The target is a bacterial acetyltransferase: MDWQYENGRIYSTDENGELMCEATFIRKENGEMDIDHTYVNPVLRGQGVAAQMMEVVAEYFRKEQLKTTATCSYANIWLKRHEKLYPDILSEDTSDQAVACKIDGKH

The starting binder is a nanobody, numbered sequentially along its chain: EVQLVESGGGLVQPGGSLTLSCAASGFTVSNYIMAWYRQAPGKKRELVAYIDPDGYIDYMKSVKGRFTISRDNAKNSVYLQMNSLRAEDTAVYYCAAITAELSYDYWGQGTLVTVSS

Predicted structure:
Amino acid sequence: MDWQYENGRIYSTDENGELMCEATFIRKENGEMDIDHTYVNPVLRGQGVAAQMMEVVAEYFRKEQLKTTATCSYANIWLKRHEKLYPDILSEDTSDQAVACKIDGKH
Amino acid sequence: EVQLVESGGGLVQPGGSLTLSCAASGFTVSNYIMAWYRQAPGKKRELVAYIDPDGYIDYMKSVKGRFTISRDNAKNSVYLQMNSLRAEDTAVYYCAAITAELSYDYWGQGTLVTVSS
């Protein structure tokens, strides 16, 4: 997949410009990030694209020396499961608790 | 149509046990991260336990060893066995289906668990 990097957004589109996957993140007051939304187009269902996207996001945060929390539920669980691989990008605020991503539950 | 229906909440004394059930319809539970969250009054919602599609299970630190999540694919249901309950376990418990493939997670209505002597 061809990844596009924008301020607060990592995404990929198909040849027609249709959104295939997306992760968004915001900068918190403490200078750390929060991953607040993930999306994978249903046409990619069951192909492991969500995990691939999270690896891309995690490698980006590592390269930029950024730390993150995740209010997006999928991203939150992914980071917890992979904390041994990516301990360097985890905010100290994520040690025990995750907040369900309210943005994802609205639509 | 997608639906998650929790049941099994109630009033229990410290040290007691409860089993929460989550019956799902409109999707197959083994294709999603199925999770239990809880929210106590005045607190943020927190992840309690989850089981992902490949069967990996994890728990929040304070419930590990006391709570057990399980999935029954034939009944399209997820369960939370809660043992050795403490006052701090008092909360509304929510079942959730989580995926990045949709723009949103699915949530049940919640079931109240009260641990009080």
């Amino acid at each position: 997949m061809d990844w596009q990097y924008e301020n607060g957004r990592i995404y990929s589109t198909d040849e027609n410009g249709e959104l295939m996957c997306e992760a968004t993140f915001i900068r918190k007051e403490n200078g750390e990030m929060d991953i607040d939304h993930t999306y994978v187009n249903p046409v990619l269902r069951g192909q492991g694209v969500a995990a691939q996207m999270m690896e891309v996001v995690a490698e980006y945060f590592r390269k930029e020396q950024l730390k993150t929390t995740a209010t997006c539920s999928y991203a939150n669980i992914w980071l917890k499961r992979h904390e041994k691989l990516y301990p360097d990008i985890l905010s100290e605020d994520t040690s025990d608790q995750a907040v369900a991503c309210k943005i994802d539950g609205k639509h | 149509e997608v639906q998650l229906v929790e049941s099994g909440g109630g009033l229990v004394q410290p040290g007691g046990s409860l089993t929460l059930s989550c019956a799902a319809s409109g999707f197959t539970v083994s294709n999603y991260i199925m999770a239990w969250y809880r929210q106590a009054p005045g607190k943020k919602r927190e992840l309690v336990a989850y089981i992902d599609p490949d069967g990996y299970i994890d728990y929040m630190k304070s419930v590990k060893g006391r709570f057990t999540i399980s999935r029954d694919n034939a009944k399209n249901s997820v369960y939370l066995q809660m043992n050795s309950l403490r006052a701090e376990d008092t909360a509304v418990y929510y079942c959730a289906a989580i995926t990045a493939e949709l723009s949103y997670d699915y949530w049940g209505q919640g079931t109240l668990v009260t641990v009080s002597s």

All structures and binding outcomes here are computed predictions, not measurements.

## Mutant 1: I33R

In the starting binder, the first working design, I33 of CDR1 rests against target helix residues Y74 and I77. Following I33R, predicted affinity decreases sharply. Arginine keeps the I77 contact but loses Y74 and lies near target R81, where repulsion probably adds to the cost.

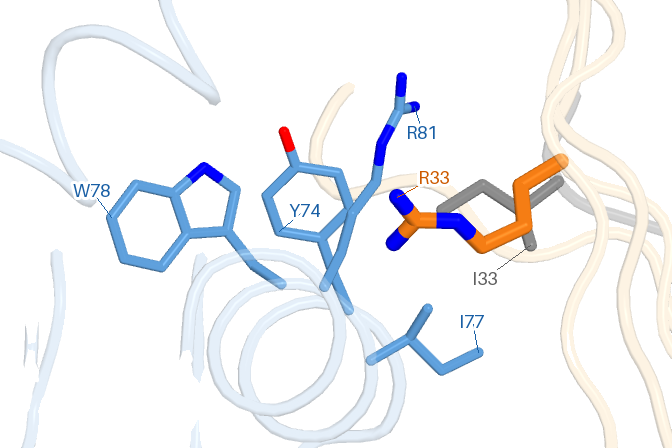
I33R near target Y74, I77, W78 and R81, with the old side chain gray, the new one orange and target residues blue. Only one of the repeated predictions is pictured each time, with dashes for its possible hydrogen bonds; the text follows the consensus of the predictions, so the two can differ.

## Mutant 2: T99S/L102Y/Y104H

In CDR3, T99 grazes target Y74, L102 target T38, and Y104 target K106 and H107. The mutant is predicted to be indistinguishable from the working design and is set aside. Y102 meets target R45, but the binder shifts, and its D54 and E101 lose their salt bridges. Gains and losses may cancel.

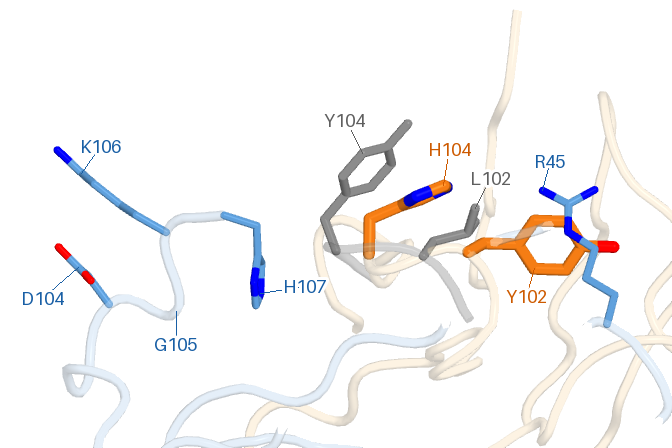
Y104H and L102Y with target R45, K106 and H107.

## Mutant 3: Y56V

Y56 of CDR2 lies against target R81. Predicted affinity after Y56V: reduced. Valine makes no lasting contact, and the salt bridge from binder D54 to R81 disappears. A short, branched hydrocarbon seems unable to support the contacts around this arginine.

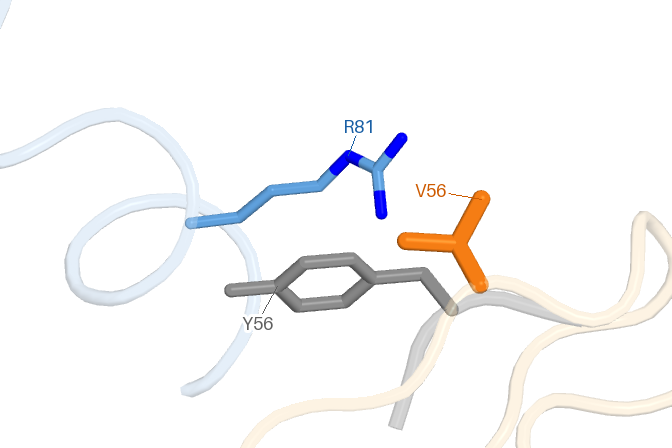
Y56V with target R81.

## Mutant 4: I33Y/A100I/D105E

Binder I33 touches target Y74 and I77. In CDR3, A100 touches Y74 and pairs its backbone with target V40, while D105 hydrogen-bonds to target S73. With all three enlarged, the computed outcome is a decline in binding. Y33 retains both partners and E105 adds bonds to the target backbone, but I100 loses the V40 pairing and binder D54 its salt bridge. These losses may outweigh the new polar contacts.

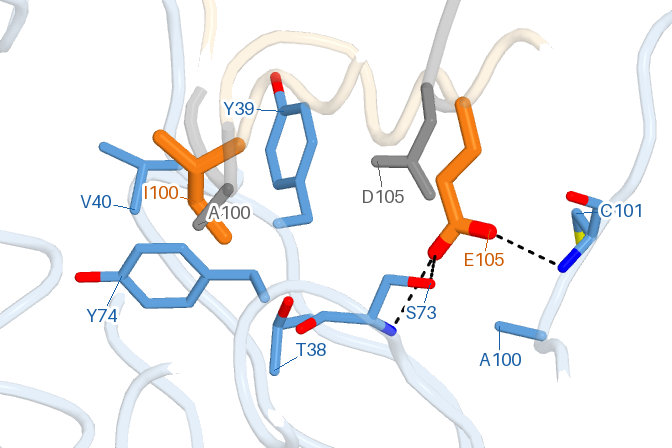
D105E and A100I with target V40, S73, Y74 and C101.

## Mutant 5: T99L/D105Y

Binder T99 only brushes target Y74, whereas D105 bonds to target S73. Following T99L/D105Y, modelled affinity falls steeply. The binder cannot be placed reliably, so contacts offer no explanation.

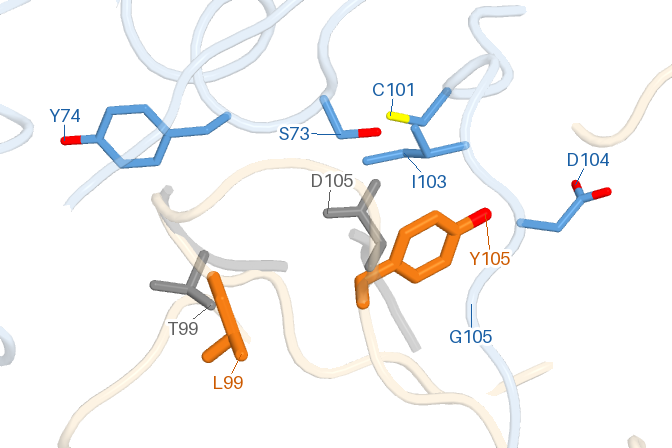
D105Y and T99L with target S73, Y74 and C101.

## Mutant 6: D52W/E101Y

D52 of CDR2 forms a salt bridge with target R81. E101 of CDR3 forms another with target R45, touches V40 and bonds to the G46 backbone. The mutant is predicted to bind far more tightly and becomes the working design.

W52 spreads across target I77, W78 and R81, and binder I98 also reaches I77. Y101 stays against V40 and R45 without the polar bonds. Burying a broad indole against the helix is a plausible source of the gain, although D52W is not tested alone.

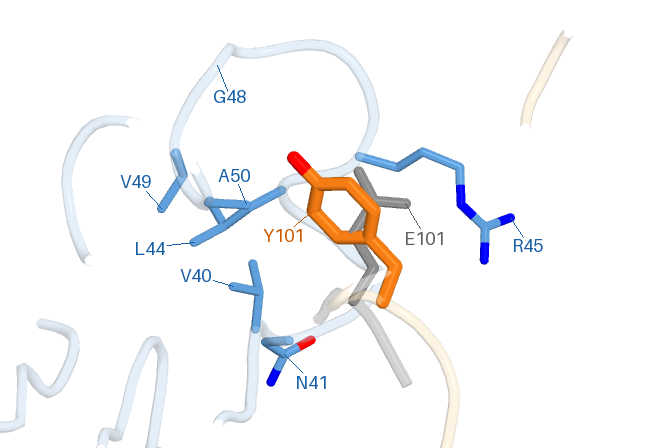
E101Y with target V40, N41 and R45.

## Mutant 7: Y101L/Y104F

Binder Y101 leans on target V40 and R45, while Y104 skims target A100 and C101. Expected affinity after Y101L/Y104F: unchanged, so the working design stands. Leucine touches the same partners as Y101, suggesting that an aromatic ring is unnecessary there.

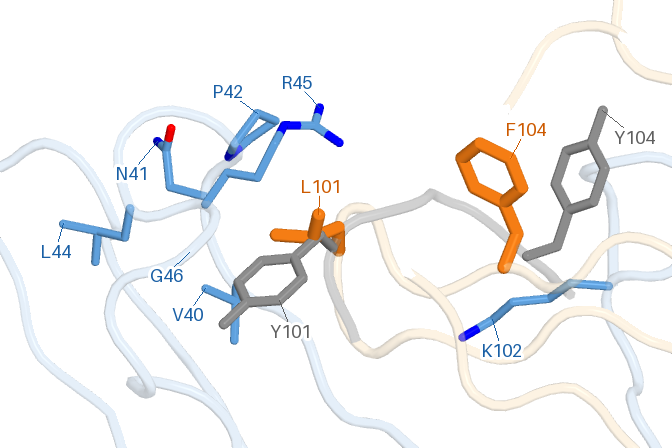
Y101L and Y104F with target V40, R45 and K102.

## Mutant 8: Y104G

The binder's Y104 side chain, at the edge of target A100 and C101, is removed. The predicted outcome is no change in binding, and tyrosine is retained. The binder shifts and glycine finds no stable partner, so the ring probably contributes little.

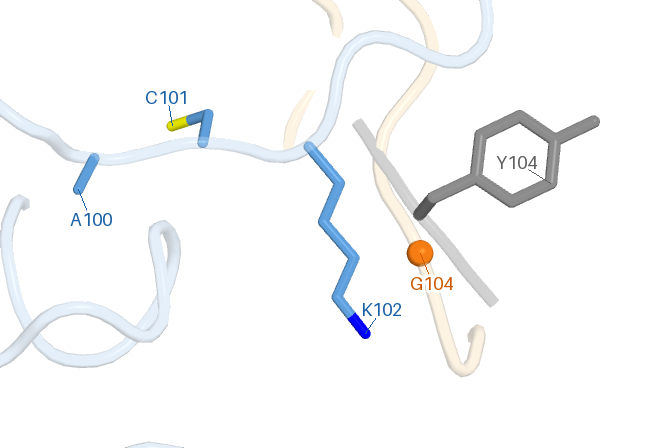
Y104G with target A100, C101 and K102.

## Mutant 9: Y50K/D105S

Y50 of CDR2 covers target I77, and binder D105 bonds to target S73. Following Y50K/D105S, computed affinity decreases greatly. No dependable arrangement emerges. A charge beside hydrophobic I77 or a disrupted S73 bond could be responsible.

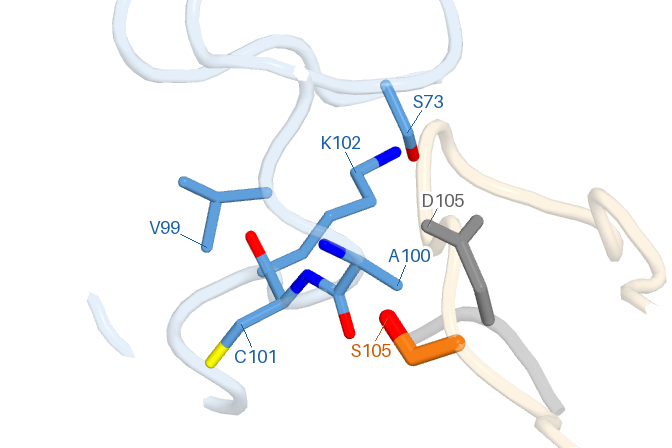
D105S, laid onto the earlier design's pose, with target S73, A100 and C101.

## Mutant 10: D54W/A100Q

Binder D54 pairs with target R81, while binder A100 nestles against target V40 and Y74, bonded to the V40 backbone. The mutant is predicted to be far looser than the working design. Its placement is too uncertain to show whether lost charge or added bulk matters.

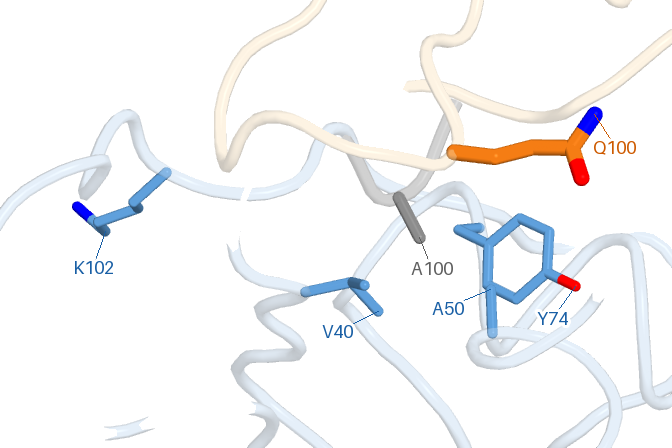
A100Q with target V40, A50 and Y74.

## Mutant 11: Y50W/Y101R

Binder Y50 contacts target I77, and Y101 contacts target V40 and R45. Modelled affinity after Y50W/Y101R: reduced. In a shifted pose, W50 adds target K80, but R101 leaves V40 and sits beside R45. The like charges are a likely liability.

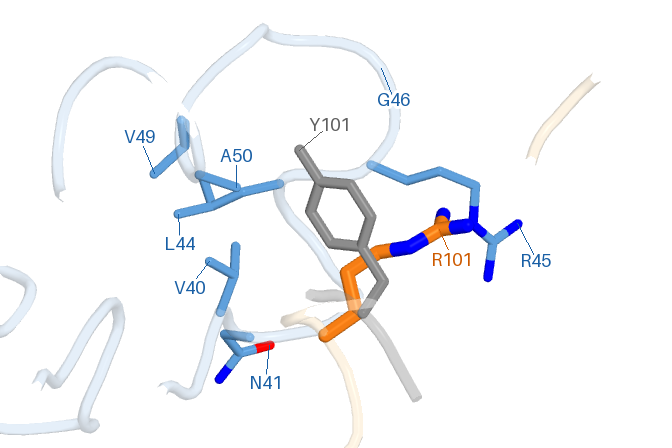
Y101R with target V40, R45 and G46.

## Mutant 12: D54Y/Y56R/A100V

Binder D54 and Y56 both engage target R81, and binder A100 adjoins target V40 and Y74. When all three change, the predicted outcome is a large decline in binding. The binder moves, and V100 gains neighbours while keeping its backbone bond. However, Y54 loses the salt bridge, R56 crowds R81, and binder W52 leaves target W78. Making this patch positive probably outweighs the extra packing.

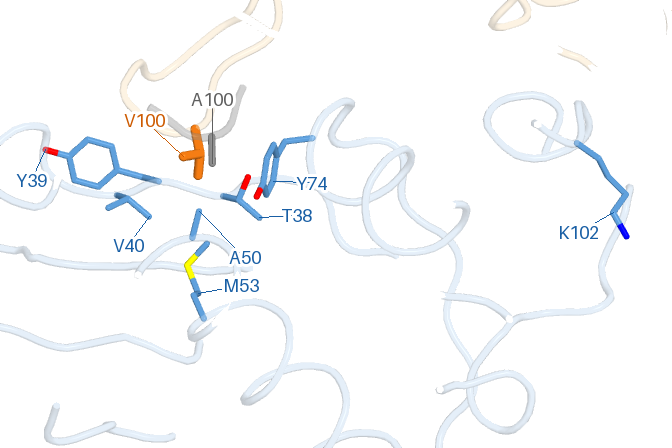
A100V with target T38, Y39, V40, A50 and Y74.

## Mutant 13: V29I/T99D/Y101E

V29 of CDR1 has no regular partner, binder T99 grazes target Y74, and Y101 touches target V40 and R45. Following V29I/T99D/Y101E, predicted affinity increases, and this becomes the working design.

D99 forms a salt bridge with R45, the restored E101 bonds to the target's G46 backbone, and I29 remains uninvolved. The binder resettles: its A100 gives up the V40 bond, while its framework Y37 bonds to target N76. Acidic groups plausibly suit the R45 loop, though the three mutations share the result.

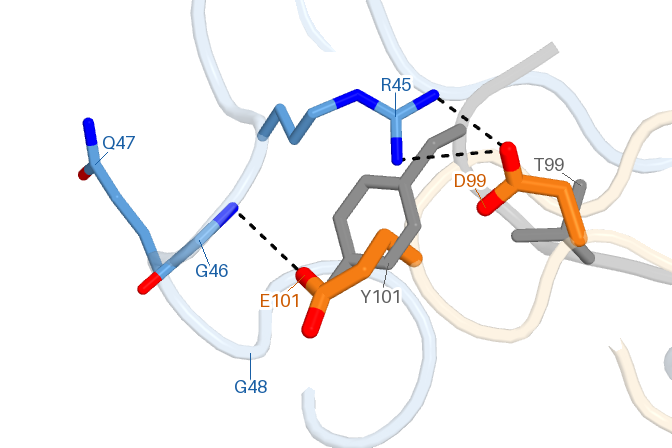
Y101E and T99D with target R45 and G46, the old binder laid onto the new pose.

## Mutant 14: I33V/S103Y

Binder I33 spans target Y74 and I77, and S103 of CDR3 now hydrogen-bonds to target T38 and touches Y74. The mutant is expected to bind much more loosely. V33 loses Y74, and Y103 trades the serine's partners for target P42 and R45. Both mutations withdraw contact from Y74, which may explain the loss together with the broken T38 bonds.

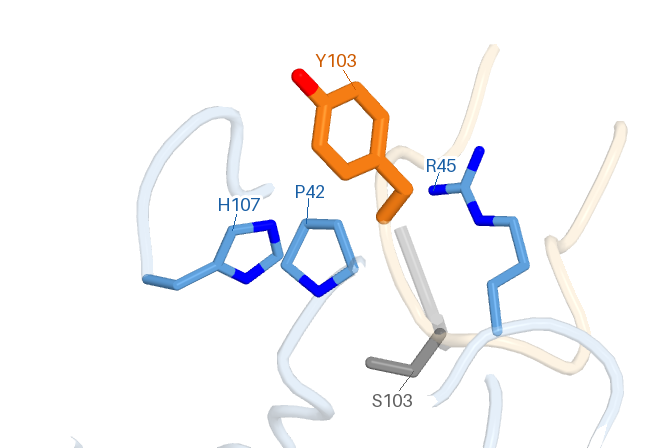
S103Y with target P42, R45 and H107, the old binder laid onto the new pose.

## Mutant 15: Y56N

Binder Y56 still lies along target R81. Predicted affinity after Y56N: improved, and the mutation joins the working design. Asparagine keeps the R81 contact, and binder D58 gains a salt bridge with target K80. Unlike valine in the earlier background, a compact polar amide seems to suit this charged surface.

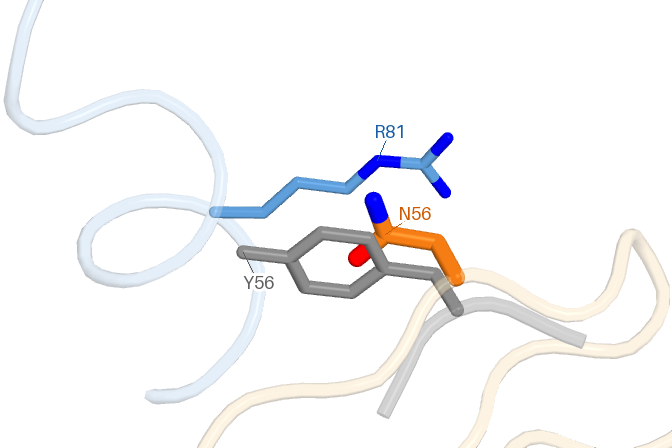
Y56N with target R81.

## Mutant 16: E101D

Binder E101, bonded to the target's G46 backbone, is shortened by one carbon. The computed outcome is no change in binding, and glutamate stays. Aspartate exchanges that bond for a salt bridge with target R45, apparently an even trade.

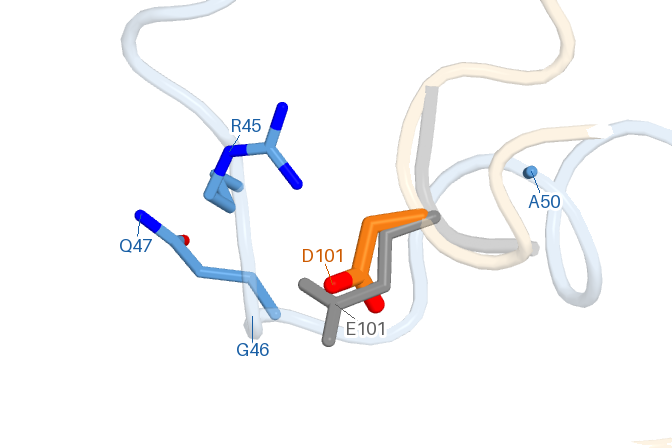
E101D with target R45 and G46.

## Mutant 17: E101Y

The same glutamate, partner of target G46, becomes tyrosine. Predicted affinity, with the working design as reference, decreases. The ring lies against target R45 and G46 without the hydrogen bond, probably a poor exchange. This hints that D52W drives the gain in mutant 6, although the background differs.

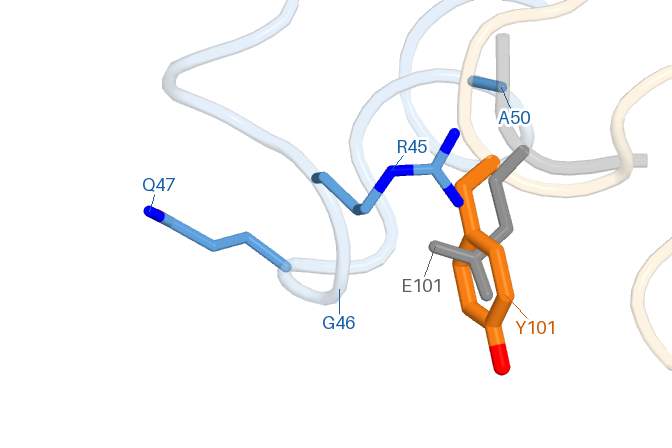
E101Y with target R45, G46 and Q47.

## Mutant 18: A35I/Y50I

A35 of CDR1 just reaches target I77, while binder Y50 now spans target I77, K80 and R81 and bonds to the R81 backbone. The mutant is predicted to be much looser than the working design. Both isoleucines touch only I77, and binder D58 loses its salt bridge with K80. Aliphatic bulk apparently cannot replace tyrosine's reach and hydroxyl.

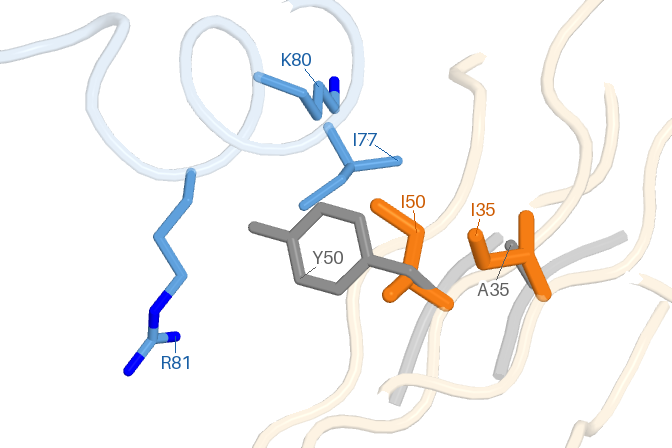
Y50I and A35I with target I77, K80 and R81.

## Mutant 19: L102F/D105G

Binder L102 sits among target V40, P42 and R45, and D105 bonds to target S73. Computed affinity after L102F/D105G: greatly reduced. Both new residues make only glancing contacts, and the binder shifts, pulling its I33 off target Y74 and I77. CDR3 may therefore help position the rest of the binder.

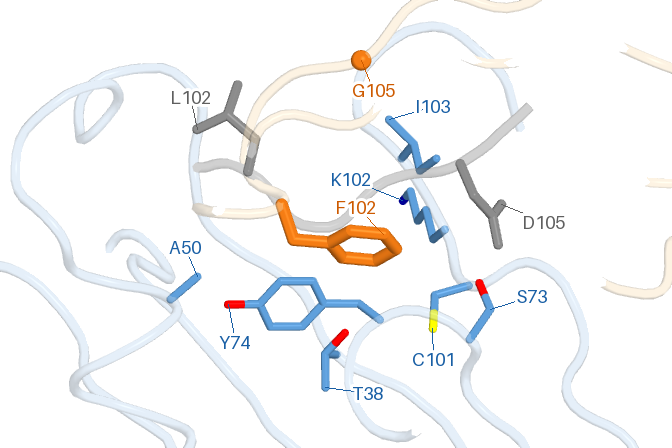
L102F and D105G with target A50, S73, Y74 and I103.

## The resulting binder

The best design is mutant 15, which carries V29I/D52W/Y56N/T99D relative to the start: EVQLVESGGGLVQPGGSLTLSCAASGFTISNYIMAWYRQAPGKKRELVAYIWPDGNIDYMKSVKGRFTISRDNAKNSVYLQMNSLRAEDTAVYYCAAIDAELSYDYWGQGTLVTVSS

Its interface is modelled with confidence, and its predicted binding is far better than that of the starting nanobody.

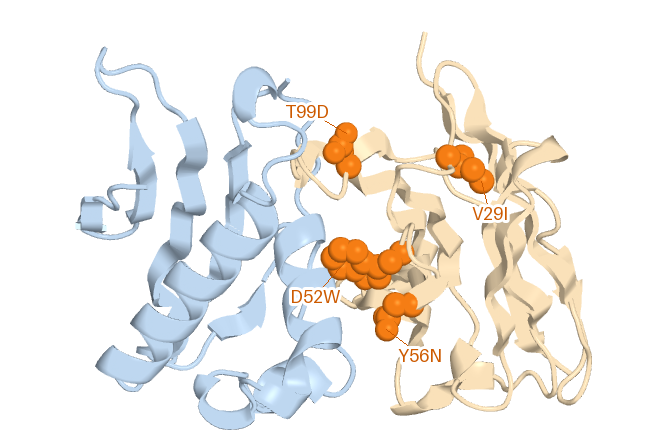
The final complex, with the target pale blue, the binder pale orange and side chains that differ from the start as orange spheres.

## What the target asks of a binder

Along the target helix from S73 to R81, the predictions favor a hydrophobic centre with a polar rim. Binder I33, Y50, W52 and I98 gather around target I77, while acidic D54 and D58 and the amide of N56 meet target R81 and K80.

At the target's R45 loop, they favor acidic residues at binder positions 99 and 101, with either glutamate or aspartate at 101. They also favor keeping binder L102 against target V40 and P42, S103 bonded to target T38, and D105 bonded to target S73, although that evidence comes from combined mutations. Binder position 104 appears tolerant.

The predictions argue against positive charge near target R45 or R81, valine at binder position 56, and replacing binder I33 or Y50. Every mutant that enlarges binder A100 also fares worse, though none tests that change alone.